Designing a minibinder for PobR

How do you hold on to a surface that is mostly greasy but studded with polar groups? This site on PobR, a transcriptional regulator from Gammaproteobacteria, is built largely of helices, with charged and hydrogen-bonding side chains scattered among the hydrocarbon ones. A binder has to cover the oily parts without cutting polar groups off from water and leaving them unpaired.

The target sequence: MRRPSVFALPWQADGSEPIWPLIMLIQQEANSHERGSVAAGHALLLALLVRIARLGQPAAMPRAGNPRRSALLGQFRELVDEHFRRHWPLGRYAESLGITPTTLGRICRDELGEPPTAIINERIVREAQRQLAYTELEIKQIAHELGFADSAYFSRFFRKQAGLKPREFRLAFQQALPARP

The starting design, a 94-residue minibinder: SAMLITIAIFVIRELQKILEDPDADLKKALKYTKYIYKFIKKAAKEVLSEEDSKEVEEEAKELDKEYEEAGGDLKKKIEIYVEHFQKLLRKVIQ

Folding the sequences together gives this model.
Amino acid sequence: MRRPSVFALPWQADGSEPIWPLIMLIQQEANSHERGSVAAGHALLLALLVRIARLGQPAAMPRAGNPRRSALLGQFRELVDEHFRRHWPLGRYAESLGITPTTLGRICRDELGEPPTAIINERIVREAQRQLAYTELEIKQIAHELGFADSAYFSRFFRKQAGLKPREFRLAFQQALPARP
Amino acid sequence: SAMLITIAIFVIRELQKILEDPDADLKKALKYTKYIYKFIKKAAKEVLSEEDSKEVEEEAKELDKEYEEAGGDLKKKIEIYVEHFQKLLRKVIQ
């Protein structure tokens, strides 16, 4: 198995399929001033579709029914939903669940294919996206609402998770989905 | 997920550019759009509740009806898909 290279790749090397480079290629093709590029843009849309299919291919649940682990994951998600703004360390979540951080990590990887920090970060980013999309709060106000002391750090965190800077996301969302009257 | 939302935004924006491009191959664009919608819908259902997933499937059936009613109007068919991508985006970002 080829080991990913963190600094040589144009996409994330976290073991998931990288889709961001494909988005960038489609964007680059769509911004081309060559009128013949429409066919290339459509081919890139197909390539994007293949990448999306690989991300969304559920194959089958990795294994049938582990009700105890599924219940624990549900409890973990509920704790994250309640406490994500507080930026709890993973150990605090594990303690609340009555398990070790190692056990929580193993459960998340086995059942979801992701570390527990990814689940926490996803909840934070989803709320940031909602506030960027549906409010007019300044980026630094959103950062503070989400428990970030440093809005520059929030912006780097958001870009890593969502693929766009916060202001870029807001503008793109407004153009894609105009606000309702 | 956060990346799914970004992808949906990008697809909507690209389709809007295609609608404004006089050189666009609308027939081929529509073919790819149908395929992209199918897969984005599938990915969205994996992050949505069962209730919201049922609504997504009902919207997909409405899309099929609108698509057929548009007949040979390729621009209208792409516009219908844009509207339904926007509905998916709104549902996922909720």
């Amino acid at each position: 198995m080829r080991r990913p290279s963190v600094f040589a790749l144009p996409w994330q090397a976290d073991g998931s399929e990288p889709i961001w480079p494909l988005i960038m290629l489609i964007q680059q093709e769509a911004n081309s001033h060559e009128r013949g590029s429409v066919a290339a843009g459509h081919a890139l849309l197909l390539a994007l579709l293949v990448r999306i299919a690989r991300l969304g291919q559920p194959a089958a649940m990795p294994r049938a029914g582990n009700p105890r682990r599924s219940a624990l994951l549900g409890q973990f998600r509920e704790l994250v939903d309640e406490h994500f703004r507080r930026h709890w360390p993973l150990g605090r979540y594990a303690e609340s669940l009555g398990i070790t951080p190692t056990t929580l990590g193993r459960i998340c990887r086995d059942e979801l294919g992701e570390p527990p920090t990814a689940i926490i970060n996803e909840r934070i980013v989803r709320e940031a996206q909602r506030q960027l999309a549906y409010t007019e709060l300044e980026i630094k106000q959103i950062a503070h609402e989400l428990g970030f002391a440093d809005s520059a750090y929030f912006s780097r965190f958001f870009r890593k998770q969502a693929g766009l800077k916060p202001r870029e996301f807001r503008l793109a969302f407004q153009q894609a989905l105009p606000a309702r009257p | 997920s956060a990346m799914l939302i970004t992808i949906a935004i990008f697809v909507i924006r690209e389709l809007q550019k295609i609608l404004e491009d006089p050189d666009a191959d609308l027939k081929k664009a529509l073919k790819y759009t149908k395929y992209i919608y199918k897969f984005i819908k599938k990915a969205a259902k994996e992050v949505l509740s069962e209730e919201d997933s049922k609504e997504v499937e009902e919207e997909a059936k409405e899309l099929d009806k609108e698509y057929e009613e548009a007949g040979g109007d390729l621009k209208k068919k792409i516009e219908i898909y844009v509207e339904h991508f926007q509905k998916l985006l709104r549902k996922v970002i909720q």

All structures and binding outcomes here are computed, not measured. In the starting model, the binder meets the target mainly through its first, second and fourth helices. Each variant is made from the current lead, the best design so far, and compared with it. Substitutions are always in the binder.

Does methionine in place of Tyr32 increase binding, decrease it or leave it unchanged?

Prediction: About unchanged. On the second helix, the tyrosine rests against the target's Leu46, whereas methionine finds no steady partner and the binder shifts. That ring contact seems dispensable, and the starting design remains the lead.

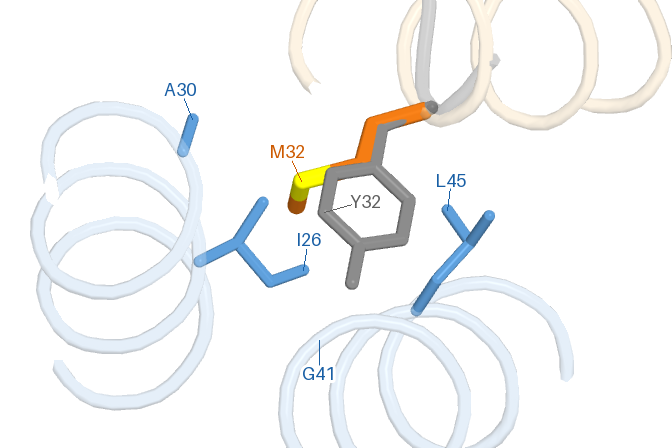
Methionine (orange) in place of Tyr32 (gray), with the old binder laid onto the new pose and target Ile26, Ala30, Gly41 and Leu45 in blue. Only one of the repeated predictions is pictured each time, with dashes for its possible hydrogen bonds; the discussion ignores those that don't recur across predictions.

On a budget that covers only improvements, do leucine in place of Phe10 and valine in place of Arg13 qualify?

Prediction: They qualify, as computed binding rises sharply. Both sit on the first helix. Position 10 moves from the target's Ile23 to its Leu48, while valine stays against target Gln175 and Ala176 without arginine's hydrogen bond. On the second helix, Lys28 gains a salt bridge to target Glu29, and Tyr32 a hydrogen bond to the backbone of target Leu25. This variant alone cannot divide the credit, and both substitutions enter the lead.

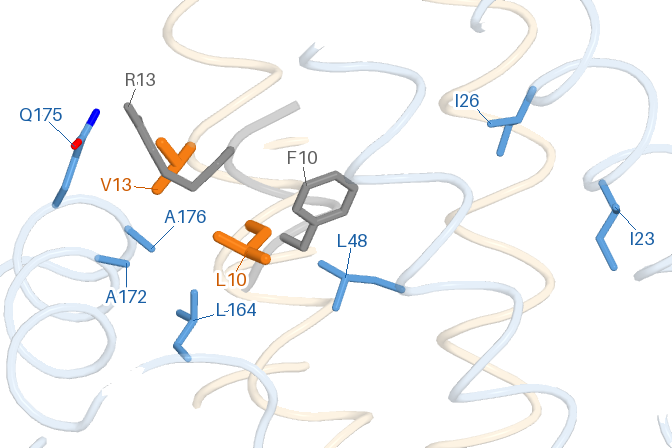
Leucine in place of Phe10 and valine in place of Arg13, with target Ile23, Leu48, Gln175 and Ala176.

At a best estimate, do arginine in place of Thr6 and tryptophan in place of Tyr32 strengthen, weaken or preserve binding?

Prediction: They weaken it greatly, by this estimate. Thr6, on the first helix, hydrogen-bonds to the backbone of target Ala162; the much longer arginine bonds to target Gln27 instead. Tryptophan trades tyrosine's hydrogen bonds with target Leu25 and Glu29 for contact with target His42 and Leu46, and the pose shifts. Either change could be responsible.

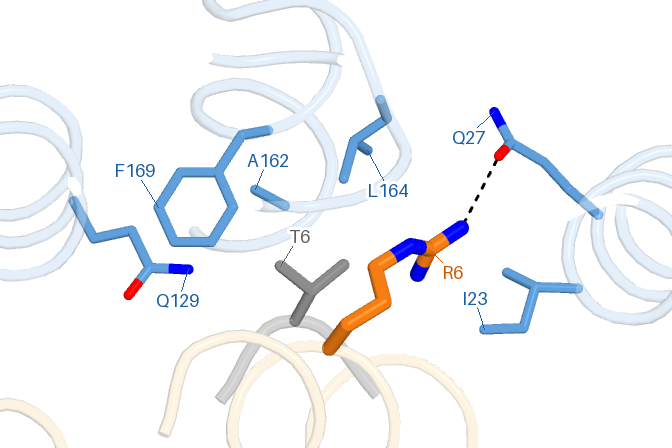
Arginine in place of Thr6, with target Ile23, Gln27, Ala162 and Leu164.

Would glutamine in place of Ile93 make the binder better?

Prediction: Probably not; it looks far worse. At the end of the fourth helix, Ile93 nestles against the target's Tyr134 and Phe173 while its backbone hydrogen-bonds to target Arg130. Glutamine keeps only the Tyr134 contact, and the binder moves. A polar amide is probably a poor match for this aromatic patch.

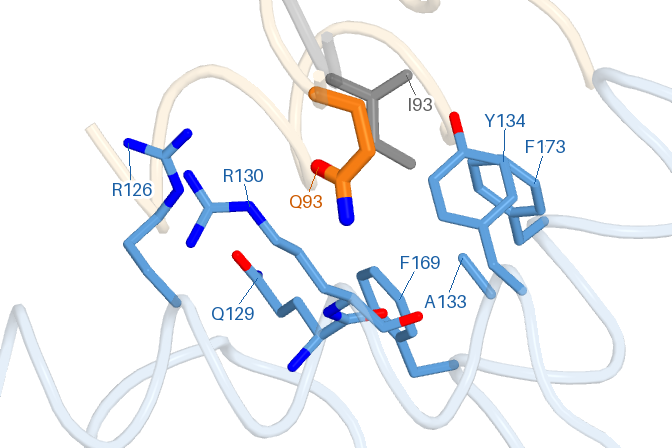
Glutamine in place of Ile93, with target Arg130, Tyr134 and Phe173.

Do leucines in place of Met3 and Ile9 tend to improve or spoil binding?

Prediction: They tend to spoil it in the model. Met3 reaches the target's Leu55, Ala162 and Gly163, but leucine only grazes target Gln161 and Ala162. Further along the first helix, Leu9 keeps target Phe169, Ala172 and Phe173 but loses Ala176. Both swaps preserve hydrophobicity, which suggests that shape matters at one or both positions.

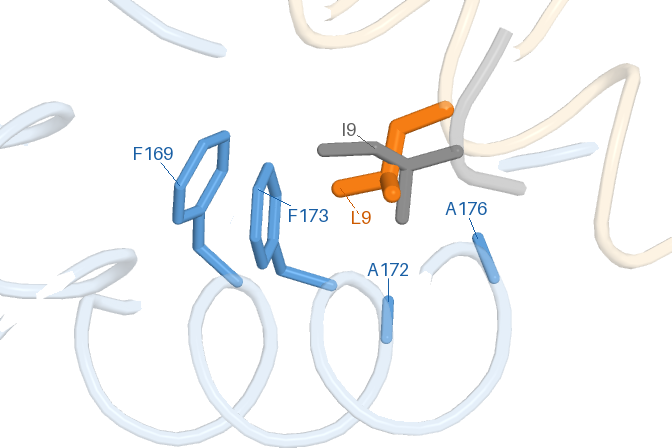
Leucine in place of Ile9, with target Phe169, Ala172, Phe173 and Ala176.

Would leucine in place of Glu46 tighten or loosen the grip on the target?

Prediction: Likely neither. This second-helix position makes no lasting target contact with either side chain, so the added hydrocarbon apparently has nothing to cover. Some contacts elsewhere on the helix drop out at no evident cost, and the lead stands.

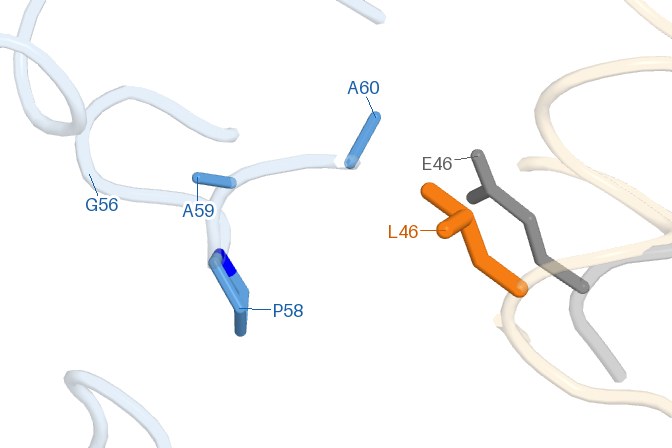
Leucine in place of Glu46, with target Gly56, Pro58, Ala59 and Ala60.

With glutamine in place of Met3 and leucine in place of Glu14, is binding increased, decreased or unchanged?

Prediction: About unchanged. Glutamine leaves methionine's partners for the target's Trp11. On the same helix, Glu14 only brushes target Gly41, whereas leucine lies against target Ile26 and Leu45. The pose shifts and the binder's Lys28 loses its salt bridge, so gains and losses may cancel. Neither substitution is kept.

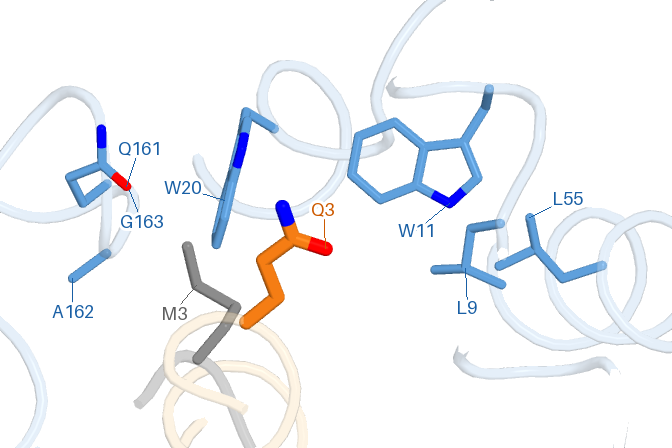
Glutamine in place of Met3, with target Trp11, Leu55, Ala162 and Gly163.

If only better binders are worth making, does a variant with glutamate in place of Ala2 and valine in place of Ile9 qualify?

Prediction: It doesn't; expected binding falls steeply. At the start of the first helix, Ala2 uses its backbone to hydrogen-bond with the target's Glu122 and Gln129. Glutamate loses the bond to Glu122 and puts a negative charge beside it. Repulsion is a plausible cause, though the smaller Val9 also loses touch with target Ala176.

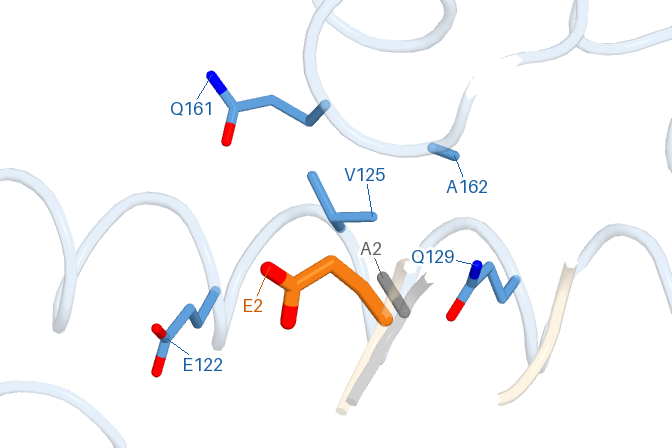
Glutamate in place of Ala2, with target Glu122, Val125 and Gln129.

What is the best estimate for methionine in place of Tyr32 with tyrosine in place of Ile93: stronger, weaker or preserved binding?

Prediction: Far weaker, by this estimate. The model cannot place this binder reliably, so there are no new contacts to interpret. Suspicion falls on losing Ile93 from the target's aromatic patch, since Met32 is tolerated in the starting design. But Tyr32 makes hydrogen bonds in the current lead that it lacks at the start, so either substitution could contribute.

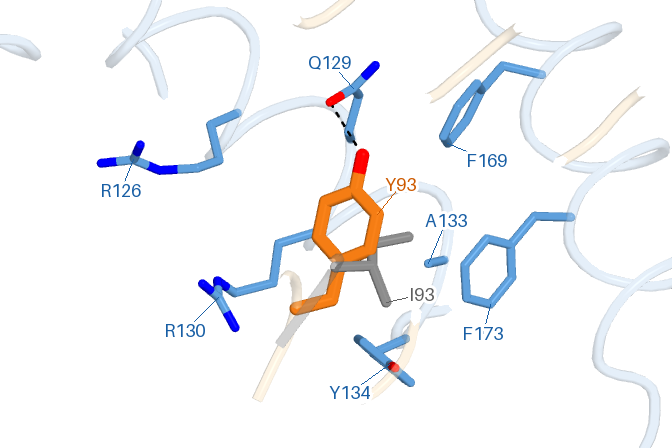
Tyrosine in place of Ile93, with target Arg130, Tyr134 and Phe173.

Would putting arginine back in place of Val13 make the binder better?

Prediction: Probably not; it looks worse. Arginine regains its hydrogen bond to target Gln175 and touches target Ala172, but gives up Ala176. This isolated reversal shows that valine contributes to the lead's predicted advantage. Perhaps a compact nonpolar group fits here more cheaply than a flexible, charged one that must be held still.

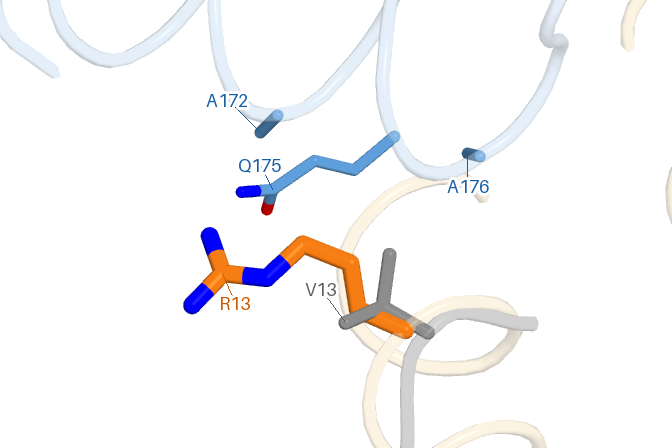
Arginine in place of Val13, with target Ala172, Gln175 and Ala176.

Do tyrosine in place of Ala2 and methionine in place of Tyr35 tend to improve binding or spoil it?

Prediction: They spoil modelled binding badly. Tyr2 gains a hydrogen bond to target Gln161 but loses the backbone bond to target Glu122. On the second helix, position 35 leaves the target's Leu22 and Leu25 for its Leu49 as the binder shifts. A bulky ring may unseat the tip of the first helix, although its effect is not isolated.

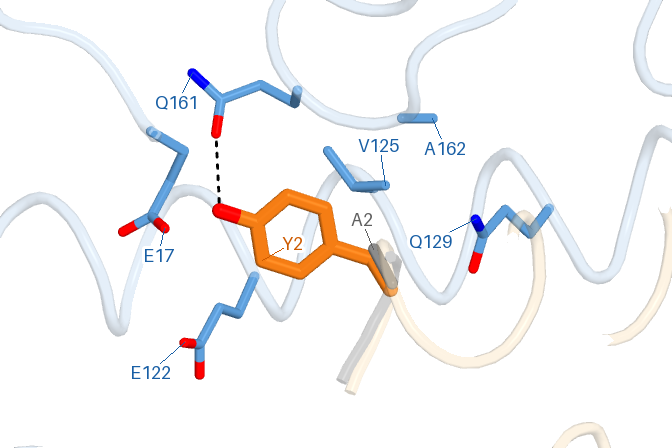
Tyrosine in place of Ala2, with target Glu122, Val125, Gln129 and Gln161.

Would methionine in place of Leu10 and leucine in place of Gln86 tighten or loosen the grip?

Prediction: Loosen it, by a lot. In the current lead, Leu10 touches target Leu48, and Gln86, on the fourth helix, hydrogen-bonds to the backbone of target Ala176. A leucine side chain cannot make that bond, but with no trustworthy structure for the variant, this explanation remains a guess.

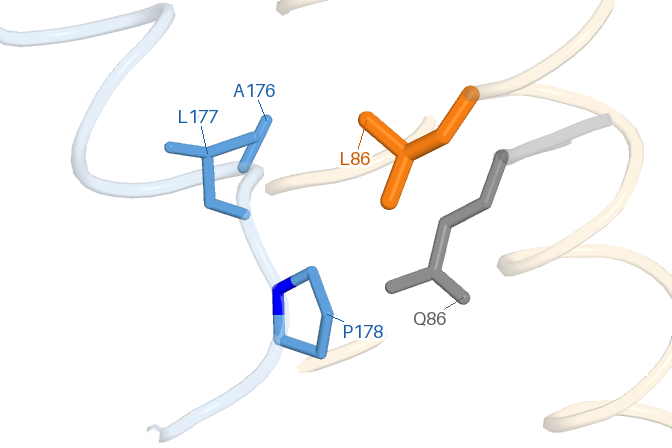
Leucine in place of Gln86, with target Ala176, Leu177 and Pro178.

How should we classify binding with phenylalanine in place of Ile36 and valine in place of Ala43: increased, decreased or unchanged?

Prediction: About unchanged. On the second helix, position 36 moves from the target's Leu45 to its Leu49 and Ile52, while neither alanine nor valine at 43 holds a target contact. The shifted binder seems to exchange one set of contacts for a comparable one, and the lead stays as it is.

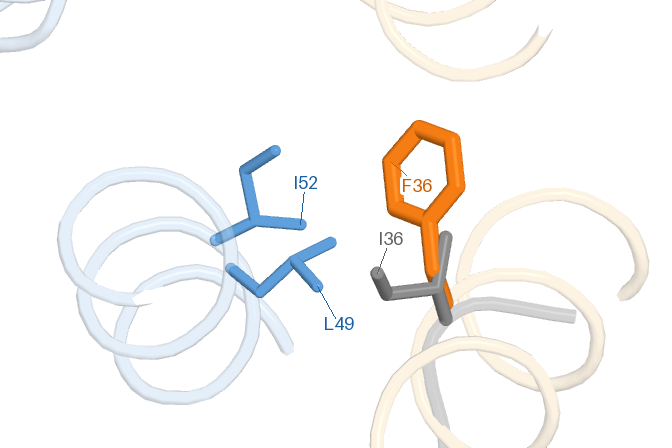
Phenylalanine in place of Ile36, with the old binder laid onto the new pose, beside target Leu49 and Ile52.

Would alanine in place of Ile7 and histidine in place of Glu14 make the binder better?

Prediction: Probably, yes. Where glutamate hardly reaches the target, histidine settles against target Val38, Gly41, His42 and Leu45, hydrogen-bonding to His42 and the Val38 backbone. A ring that both packs and bonds plausibly suits this partly polar patch. Alanine, also on the first helix, only skims target Leu48 and Ile52, where isoleucine sat snugly, and may make room for the accompanying shift in pose. The binder's Leu10 now meets target Ile23 and Ile26, and its Lys28 salt bridge disappears. Both substitutions join the lead, their separate effects unknown.

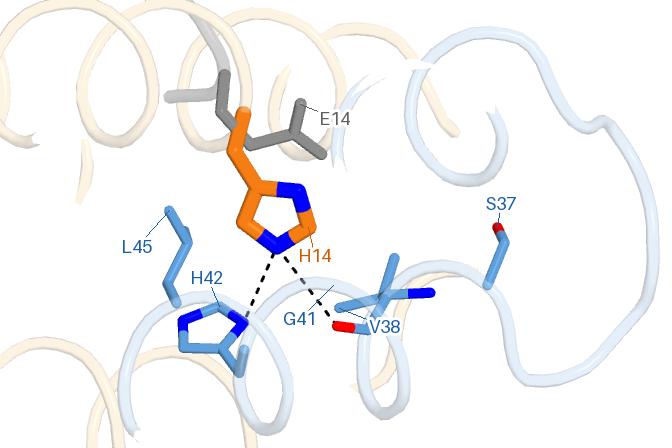
Histidine in place of Glu14, with target Val38, Gly41, His42 and Leu45.

With funds for improvements only, do glutamate in place of Arg90 and leucine in place of Gln94 qualify?

Prediction: They don't; computed binding is flat. On the fourth helix, Glu90 turns a like-charge encounter with target Arg180 into a salt bridge. At the chain's end, leucine leans on target Tyr134, where glutamine merely brushed target Arg130. These contacts look favorable and do not explain the lack of gain.

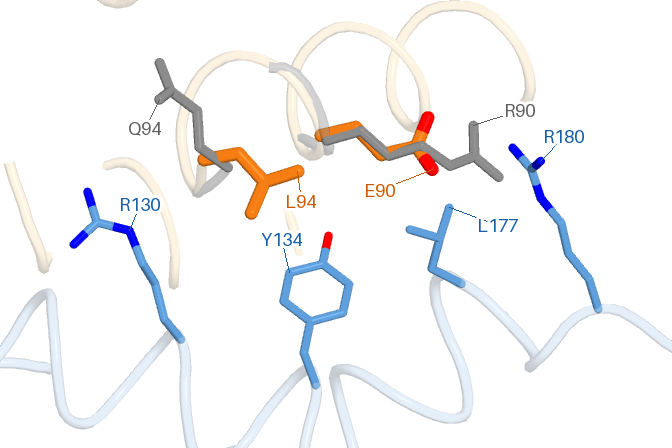
Glutamate in place of Arg90 and leucine in place of Gln94, with target Arg130, Tyr134, Leu177 and Arg180.

Is serine in place of Arg90 estimated to strengthen, weaken or preserve binding?

Prediction: It preserves it, by this estimate. Serine removes the positive charge near target Arg180 but keeps only a light touch on target Leu177 and Tyr134. With positive, negative and neutral residues faring alike, position 90 appears to matter little. The lead keeps arginine.

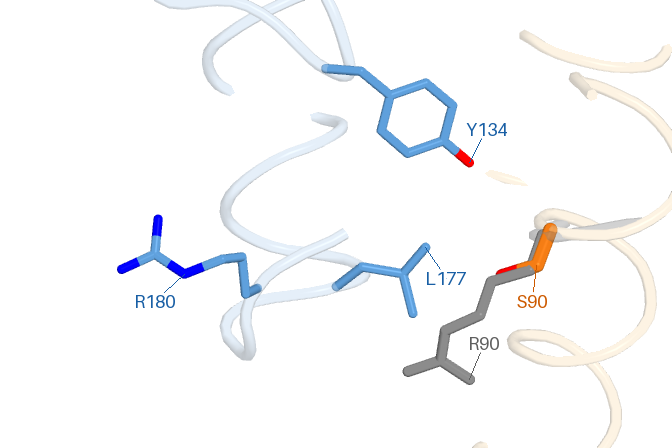
Serine in place of Arg90, with target Tyr134, Leu177 and Arg180.

Does restoring phenylalanine in place of Leu10 tend to improve or spoil binding?

Prediction: It seems to do neither. The ring retains the target's Ile23 and Ile26 and adds its Leu45 and Leu164, without a computed benefit. In this pose either hydrophobic side chain apparently serves, and leucine stays.

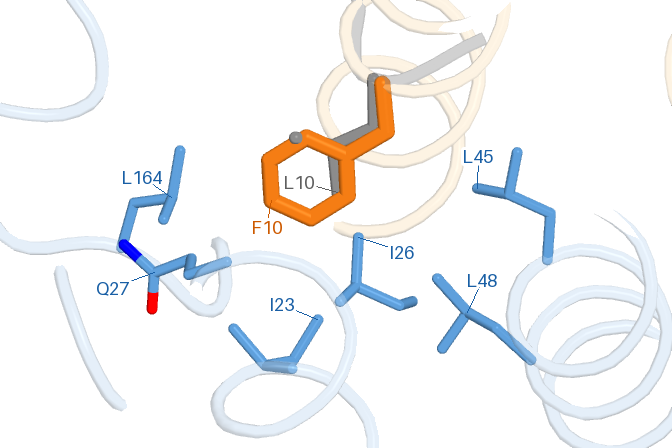
Phenylalanine in place of Leu10, with target Ile23, Ile26, Leu45 and Leu164.

Would leucine in place of Ala43 tighten or loosen the grip on the target?

Prediction: Tighten it, in the model. Alanine has no steady partner, but leucine extends from the second helix to the target's Leu49 and Ala53. Covering that nonpolar surface is the likely benefit. The earlier valine may have been too short, though it came in a different background and pose. Leu43 joins the lead.

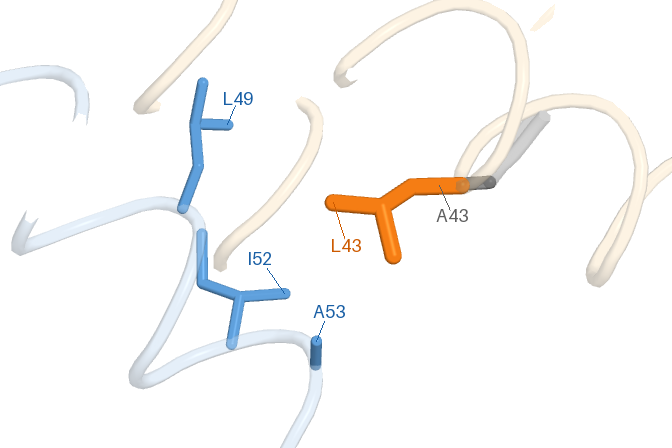
Leucine in place of Ala43, with target Leu49, Ile52 and Ala53.

That variant is the best overall, differing from the start by Ala7, Leu10, Val13, His14 and Leu43. It is predicted to bind far better than the starting design, with a confidently modelled interface.

Its sequence: SAMLITAAILVIVHLQKILEDPDADLKKALKYTKYIYKFIKKLAKEVLSEEDSKEVEEEAKELDKEYEEAGGDLKKKIEIYVEHFQKLLRKVIQ

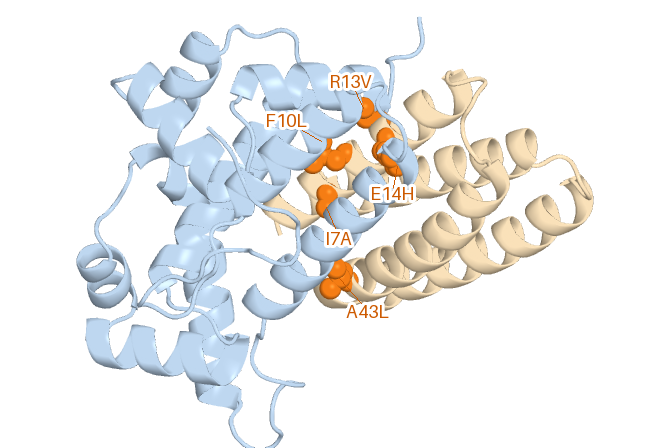
The final complex, with the target pale blue, the binder pale orange and side chains that differ from the start as orange spheres.

So what does PobR want from a binder? The predictions favor a first helix that carries much of the interface. Small Ala2 offers its backbone to target Glu122 and Gln129, and Thr6 bonds to the backbone of target Ala162. Met3, Ile9 and leucine or phenylalanine at 10 supply hydrophobic contact, and compact valine does better than arginine at 13. His14, paired with a small Ala7, engages the patch around target His42.

On the second helix, they favor nonpolar side chains long enough to reach the target's Leu46, Leu49 and Ala53, as Ile36, Phe39 and Leu43 do between them. On the fourth, they favor Ile93 against target Tyr134 and Phe173 and, more tentatively, a hydrogen-bond donor at 86.

The clearest things to avoid are glutamine at binder position 93 and arginine at 13. Acidic or bulky residues at 2, arginine at 6, leucine at 86, tyrosine at 93 and reshaping Ile9 are also suspect, though each appears only alongside another substitution. Adjusting the charge at 90, or adding hydrocarbon that does not reach the target, brings no predicted gain.